# Fitting a nanobody to a hemerythrin-like domain

An aspartate on one of the target's helices hydrogen-bonds to the backbone of the starting nanobody's CDR2 loop. The target is a hemerythrin-like domain-containing protein from unclassified Deltaproteobacteria. All structures and binding outcomes here are computed, not measured.

Target sequence: MPTPKRIEWTPQFSVNVRALDEQHKRIFMMLDAINQIVRREKKGHDLIDVLDAMVLYVQEHFRDEERLLKQYNYPEFDEHKQGHKEFLRQTGGFRVRYFEGEEDQELGVELMRYLLRWVKNHIMVQDRAYSAYLNDLGVT

Starting nanobody: QVQLQESGGGLVQPGGSLRLSCAASGDVSSIRSMGWYRQSPGKQRELVATIGRGGFTEHVYSVKGRFTISRENAKNAWYLQMNSLKPEDTGVYYCHALLEDLEDSWGQGTQVTVSS

Here is the predicted structure of the unmutated complex.
Amino acid sequence: MPTPKRIEWTPQFSVNVRALDEQHKRIFMMLDAINQIVRREKKGHDLIDVLDAMVLYVQEHFRDEERLLKQYNYPEFDEHKQGHKEFLRQTGGFRVRYFEGEEDQELGVELMRYLLRWVKNHIMVQDRAYSAYLNDLGVT
Amino acid sequence: QVQLQESGGGLVQPGGSLRLSCAASGDVSSIRSMGWYRQSPGKQRELVATIGRGGFTEHVYSVKGRFTISRENAKNAWYLQMNSLKPEDTGVYYCHALLEDLEDSWGQGTQVTVSS
């Protein structure tokens, strides 16, 4: 499976809300770390560290995002929150598989695929939709 | 289970440096990830940097290149080296631990003030 050498956030992924863009950059750091594990290029990366970073991401990104959406009465709030609940469930599933002893490289490939789908579907579609709503209300 | 104690905060001029320390005690083997968070007046507490048991680090964009999280295993201590400090770095800095059971432990906080 060929992957790029590095995976980076670029302005094309911006949702025009600075606090949310900063949280999205954390997903790209996780992708880059997983990519290095899969490519076996950088010592000091352990897949469990990335899974722990996913927990921290959930605690902060989802809290901040849901607070803003609720504060401004975003019409699709419940639908957006269900996506966050699914991310939590997937994080737990990957952690169970890690502790049950799945090979880091194989599990890392699956985790990378999941996070890439998350970027494509959640960030590029769902987060952009609500950011336009928030920008119309003056939130940037 | 895990207790965290910060030190090293203070008043510093713009462009200056500080080194924050966090000493962990109790069941320190249960710590999976350590982090520094900060809270500016009137704002939500926000992540500054984390370091995982395996050495994976994250630094938020606003501090990247200026702040460095590190650890000293022999002392059960973690550090935040803060260089090129700016007034917007002012706030209470908290040490944070993510534990094996995914519970959190927090320190009491140490004040950092960057002011002319």

Numbering runs sequentially along each chain, not by an antibody scheme. Mutations are always in the binder, and each mutant is made from and compared with the baseline, the best design so far.

## 1. Position 58

Suppose tyrosine stands in place of Glu58, which grazes the target's Arg26, Met29, Met30 and Ala53. Is the nanobody predicted to become a poorer binder?

Result: Yes, a poorer one. No reliable pose emerges; a rigid ring may fit this largely nonpolar patch badly.

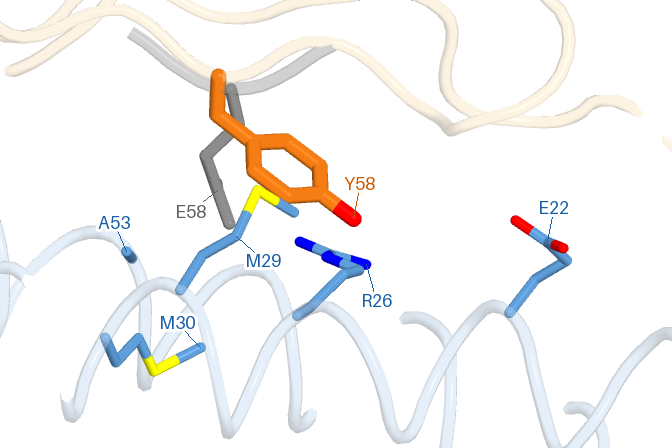
Tyr58 (orange) replaces glutamate (gray), overlaid on the baseline pose near target Arg26, Met29 and Met30 (blue). The close-ups each come from a single predicted structure, whose polar contacts are dashed; a bond that most other predictions lack is treated as absent in the text.

## 2. Position 55

Gly55 hydrogen-bonds through its backbone to that aspartate, the target's Asp49. Is predicted binding worse with leucine in its place?

Result: Yes, worse, and the placement is uncertain. The loop may need glycine's small size or backbone freedom.

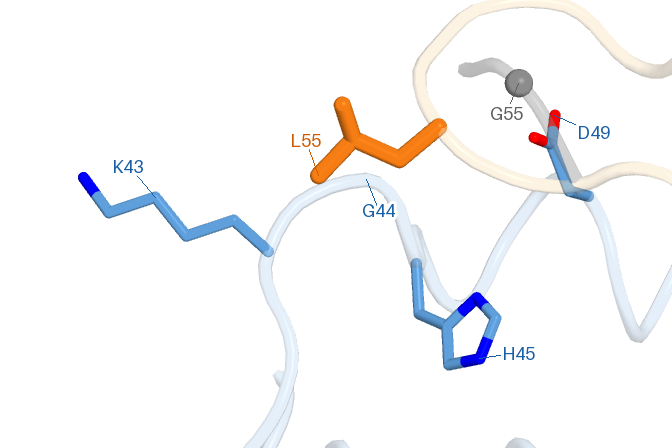
Leu55 overlaid on the baseline pose near target His45 and Asp49.

## 3. Positions 55 and 98

Valine in place of Gly55 alters the same Asp49 partner, while methionine replaces Leu98, which rests against target Asp52 and Val55. What is the predicted verdict?

Result: Unfavourable; binding goes down, with no dependable pose. Losing glycine could suffice, leaving methionine's effect unknown.

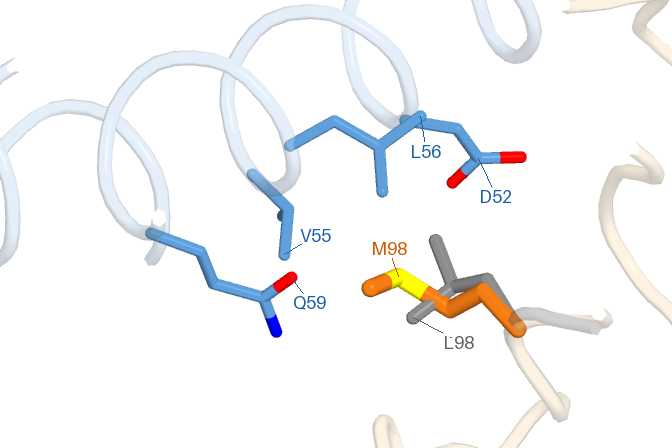
Met98 overlaid on the baseline pose near target Asp52 and Val55.

## 4. Positions 55, 58 and 98

Arginine in place of Gly55, tryptophan in place of Glu58 and asparagine in place of Leu98 change the contacts with target Asp49, Met29 and Val55, respectively. Is the modelled binder stronger or weaker?

Result: Weaker. The model cannot place it confidently. Crowding in CDR2 and a lost hydrophobic contact are both plausible causes.

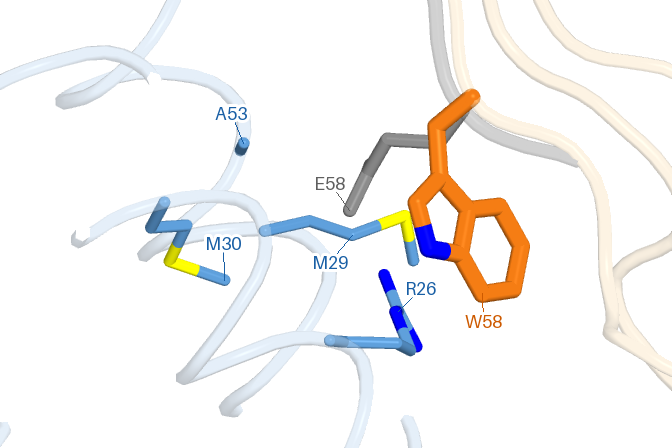
Trp58 overlaid on the baseline pose near target Arg26, Met29 and Met30.

## 5. Positions 32 and 33

Arg32 forms a salt bridge with target Asp52, close to the like-charged target Arg95; Ser33 brushes target Leu56. With lysine in place of Arg32 and alanine in place of Ser33, does predicted binding suffer?

Result: Yes, it suffers, and no clear pose forms. Lysine keeps the charge, so arginine's reach and shape may matter, though alanine could share the blame.

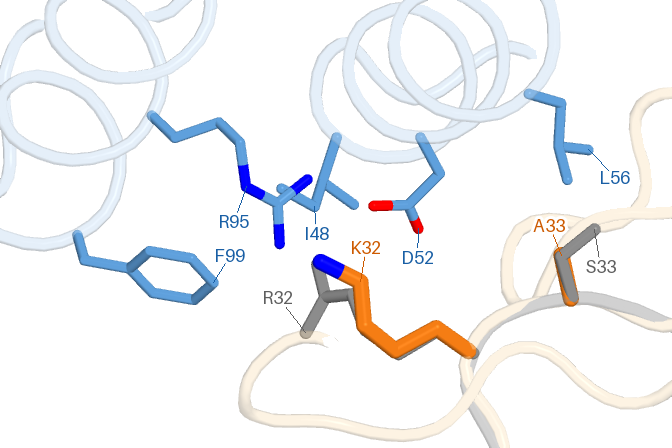
Lys32 and Ala33 overlaid on the baseline pose near target Asp52, Leu56 and Arg95.

## 6. Positions 55, 56 and 58

Phe56 lies against target Ala33, His45 and Asp49, and shares Gly55's backbone bonding to Asp49. Suppose glutamate replaces it, with histidine in place of Gly55 and valine in place of the loosely touching Glu58. Is a poorer binder expected?

Result: Yes, a poorer one, without a trustworthy pose. Glutamate might repel Asp49, but the three effects cannot be separated.

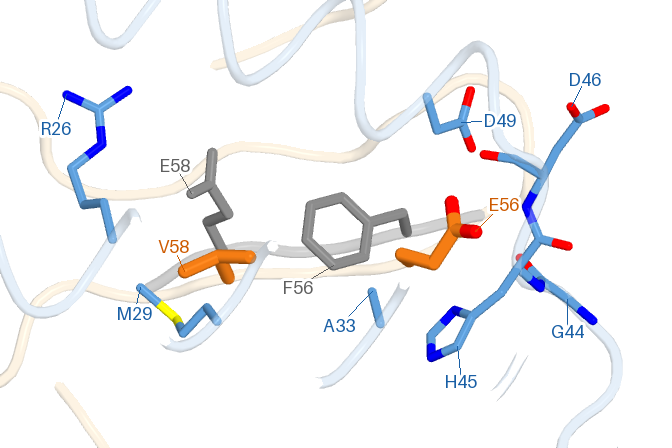
Glu56 and Val58 overlaid on the baseline pose near target Met29, Ala33 and Asp49.

## 7. Position 58

Glu58 makes only glancing contact with the patch around target Met29. Is predicted binding worse with methionine in its place?

Result: No, it is far better, and this mutant becomes the baseline. Met58 packs against target Arg26 and Met29, and the binder's Tyr61 gains contacts with target Lys25 and Met29. A flexible nonpolar chain probably settles where a charged group or stiff ring cannot.

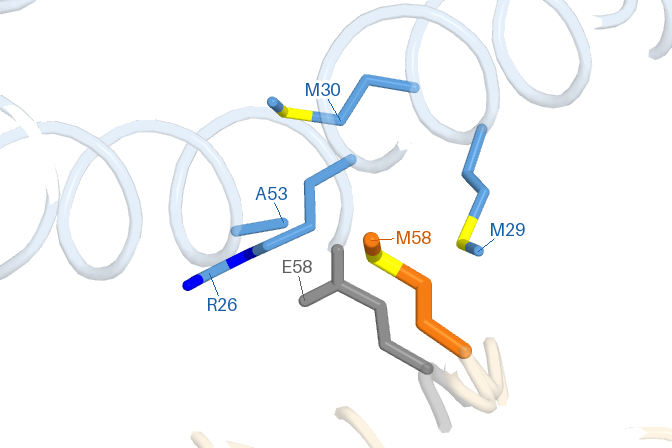
Met58 near target Arg26, Met29, Met30 and Ala53.

## 8. Position 56

What is the predicted verdict on glutamine in place of Phe56, the ring touching target Ala33, His45 and Asp49?

Result: Strongly unfavourable; binding falls sharply and the pose becomes uncertain. Glutamine retains the backbone groups that bond to Asp49, so lost hydrophobic packing is the likely cause.

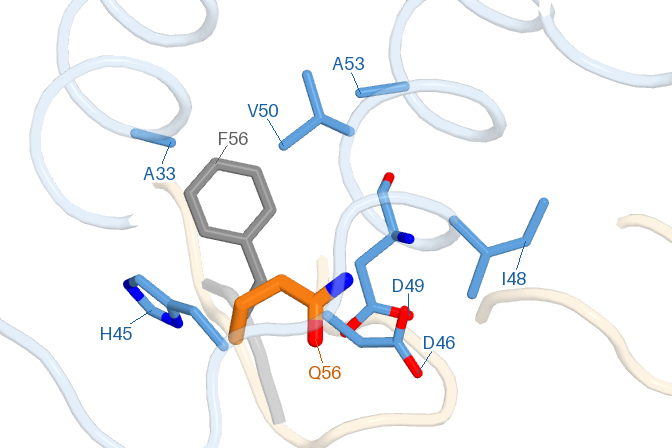
Gln56 overlaid on the baseline pose near target Ala33, His45 and Asp49.

## 9. Positions 33 and 56

Isoleucine in place of Ser33 changes a faint contact with target Leu56, and leucine in place of Phe56 removes the ring beside target Ala33. Is the modelled binder stronger or weaker?

Result: Stronger, and both mutations carry forward. Ile33 packs against target Ala53 and Leu56. The binder's Leu56 meets target Ala33, Asp49 and Val50, keeping its backbone bond.

Elsewhere, Met58 now lies against target Met30 and Ala53, Glu100 forms a salt bridge with target Arg95, and Leu98 loses target Asp52. Better nonpolar packing probably helps, though neither mutation is tested alone.

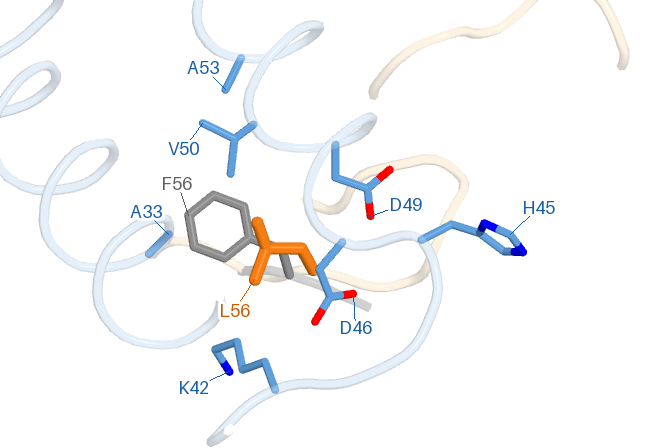
Binder Leu56 near target Ala33, Asp49 and Val50.

## 10. Positions 55 and 56

Gly55 and the binder's Leu56 both bond to target Asp49, and the leucine also touches target Ala33 and Val50. With tyrosine in place of Gly55 and isoleucine in place of Leu56, does predicted binding suffer?

Result: Yes, severely, with no convincing pose. Glycine's loss is again suspect, although isoleucine's branching near the backbone may contribute.

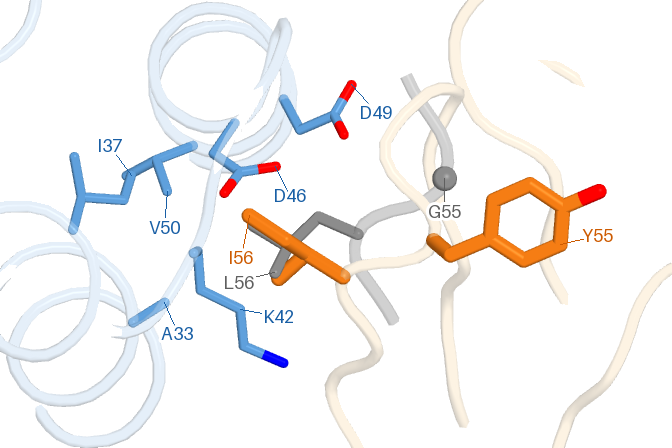
Tyr55 and Ile56 near target Ala33, Asp49 and Val50.

## 11. Positions 53 and 56

Suppose histidine stands in place of both Arg53, another backbone partner of target Asp49, and the binder's Leu56, beside target Ala33 and Val50. Is a poorer binder predicted?

Result: Yes, a much poorer one, with no settled placement. A polar ring at 56 may fail as glutamine does; the effect at 53 is unresolved.

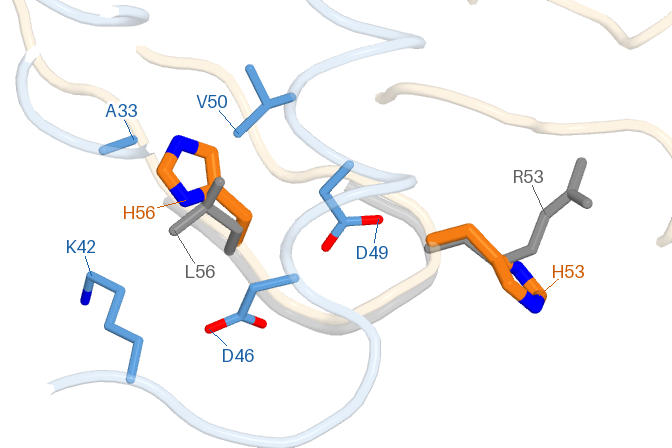
His53 and His56 overlaid on the baseline pose near target Ala33, Asp49 and Val50.

## 12. Positions 54, 55 and 98

Arginine in place of Gly54 and glutamate in place of Gly55 alter backbone partners of target Asp49. Isoleucine replaces Leu98, which touches target Val55 and Leu56. Is predicted binding worse?

Result: Yes, far worse. The nanobody adopts a different pose: Arg54 skims target Glu100, Glu55 has no lasting contact, and Ile98 meets target Arg95, Val96 and Phe99. Disrupting the grip on Asp49 may explain the move.

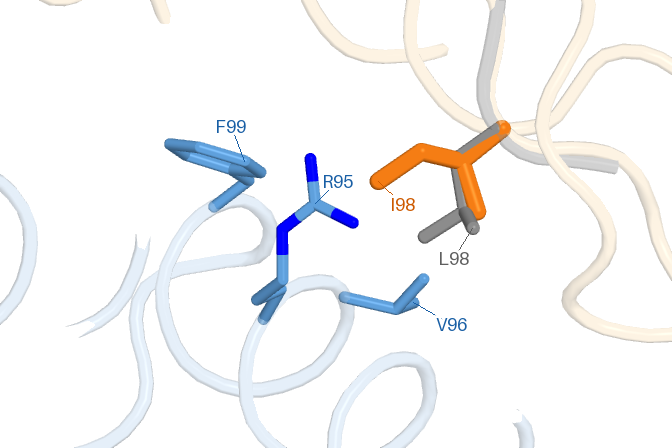
Ile98 near target Arg95, Val96 and Phe99, with the earlier binder overlaid on the new pose.

## 13. Positions 54, 55 and 56

Three backbone partners of target Asp49 change: tyrosine in place of Gly54, isoleucine in place of Gly55 and alanine in place of the binder's Leu56, which also touches target Ala33 and Val50. What is the predicted verdict?

Result: Strongly unfavourable, with no credible pose. Added bulk at 55 and reduced packing at 56 could each explain it, so tyrosine cannot be judged here.

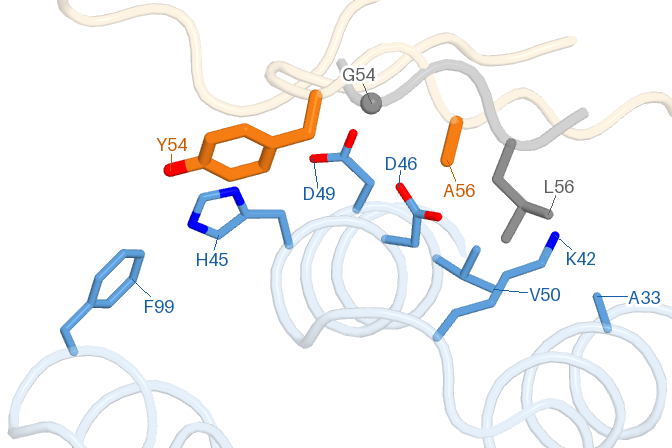
Tyr54 and Ala56 near target Ala33, Asp46, Asp49 and Val50.

## 14. Positions 32 and 56

Glutamate in place of Arg32 reverses the charge facing target Asp52 and Arg95. Asparagine replaces the binder's Leu56, beside target Ala33 and Val50. Is the modelled binder stronger or weaker?

Result: Much weaker, and its position is uncertain. Glutamate probably repels Asp52, while asparagine offers little hydrophobic surface.

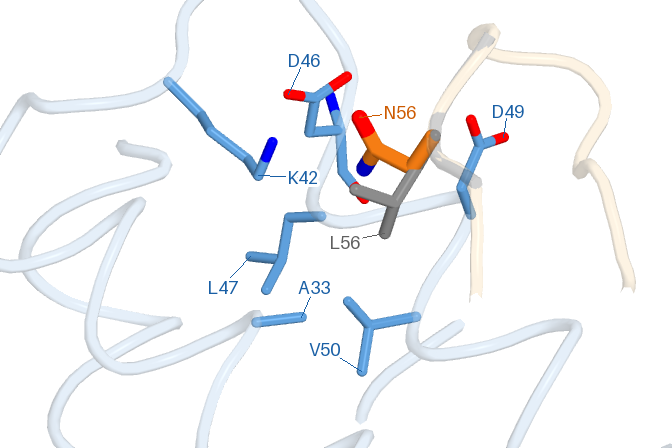
Asn56 overlaid on the baseline pose near target Ala33, Asp49 and Val50.

## 15. Positions 33, 55 and 58

Ile33 touches target Ala53 and Leu56, Gly55 bonds to target Asp49, and Met58 touches target Met30 and Ala53. With methionine in place of Ile33, arginine in place of Gly55 and valine in place of Met58, does predicted binding suffer?

Result: Yes, greatly. Met33 adds target Asp49 and Asp52 to its contacts, and Leu98 regains Asp52. However, Arg55 only grazes Asp49, Val58 packs on target Met29 instead, and Glu100 loses its salt bridge. The lost backbone bond and shorter reach at 58 may outweigh the gains.

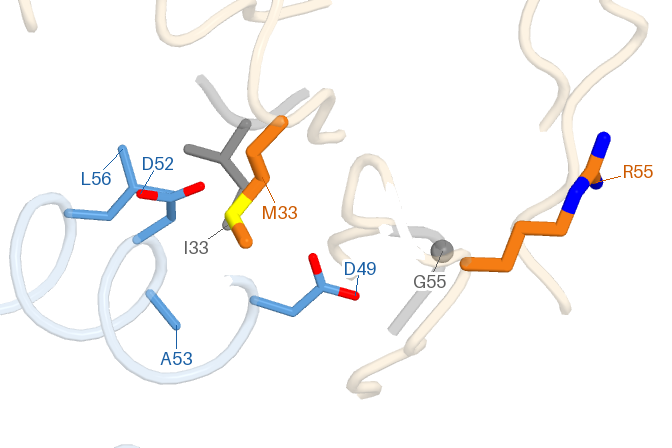
Met33 and Arg55 near target Asp49, Asp52, Ala53 and Leu56.

## 16. Positions 54, 103 and 104

Suppose tyrosine stands in place of Gly54, a backbone partner of target Asp49, while serine replaces Glu103 and asparagine replaces Asp104, both without steady target contact. Is a poorer binder expected?

Result: No, a better one, and all three mutations join the baseline. Tyr54 keeps the backbone bond and packs against target Asp46, Ile48 and Asp49. Asn104 hydrogen-bonds to target Gln59; Ser103 makes no steady contact.

The binder's Leu56 adds a backbone bond to target His45, His96 meets target Leu56, and Leu102 meets target Val55, though Glu100 loses its salt bridge. New packing and less negative charge near an acidic surface may both help; no mutation earns sole credit.

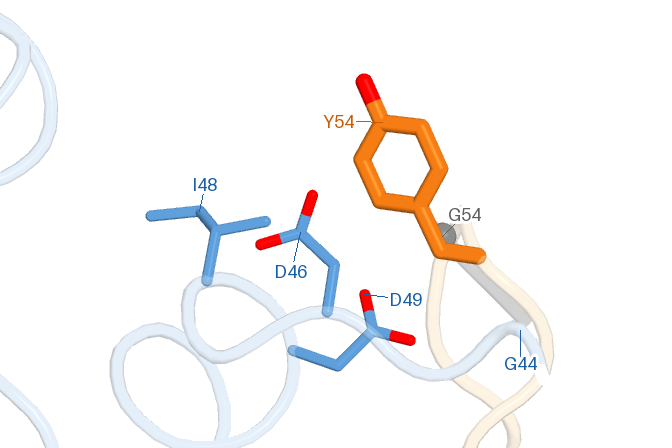
Tyr54 near target Asp46, Ile48 and Asp49.

## 17. Position 32

Arg32 pairs with target Asp52 while sitting near target Arg95. Is predicted binding worse with tyrosine in its place?

Result: Yes, far worse, with no reliable pose. The salt bridge apparently matters more than any relief of repulsion from Arg95.

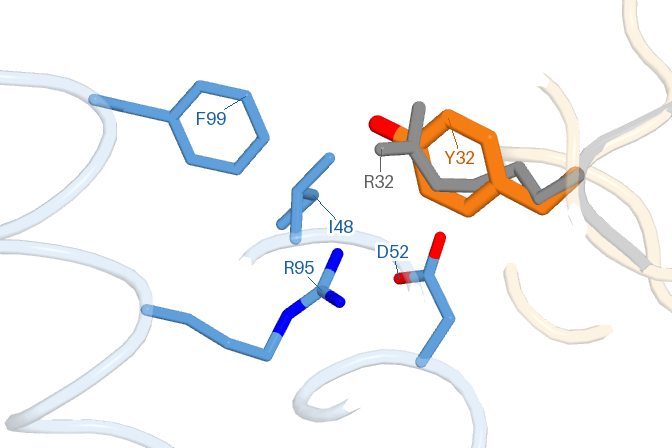
Tyr32 overlaid on the baseline pose near target Asp52 and Arg95.

## What does this target want from a binder?

The best design is mutant 16, carrying Ile33, Tyr54, Leu56, Met58, Ser103 and Asn104. It is predicted to bind far better than the starting nanobody, with a confidently modelled interface.

Final sequence: QVQLQESGGGLVQPGGSLRLSCAASGDVSSIRIMGWYRQSPGKQRELVATIGRYGLTMHVYSVKGRFTISRENAKNAWYLQMNSLKPEDTGVYYCHALLEDLSNSWGQGTQVTVSS

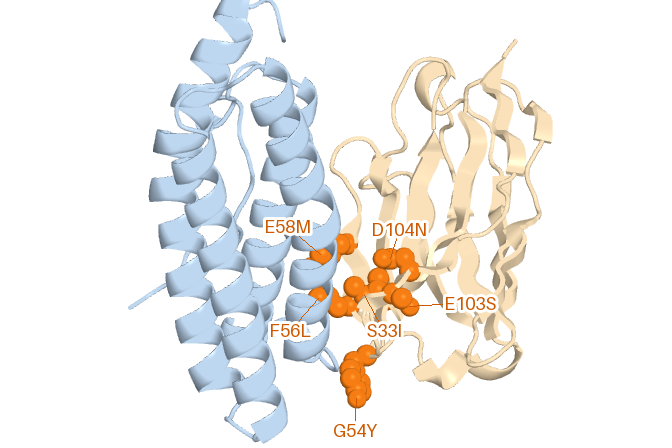
The final complex, with target pale blue, binder pale orange and side chains that differ from the start as orange spheres.

The predictions favor a binder whose backbone at 53 to 56 holds target Asp49, with glycine at 55 and room for tyrosine at 54. They favor arginine at binder position 32, paired with target Asp52.

Around those polar anchors they favor nonpolar side chains: isoleucine at 33 against target Leu56, leucine or phenylalanine at 56 against target Ala33, and flexible methionine at 58 near target Met30 and Ala53. The binder's Leu98 and Leu102 cover target Val55, and Asn104 bonds to target Gln59, though their individual value is untested.

The changes to avoid, on these predictions, are replacing Gly55 or Arg32, putting a polar side chain at 56, and putting an aromatic ring at 58.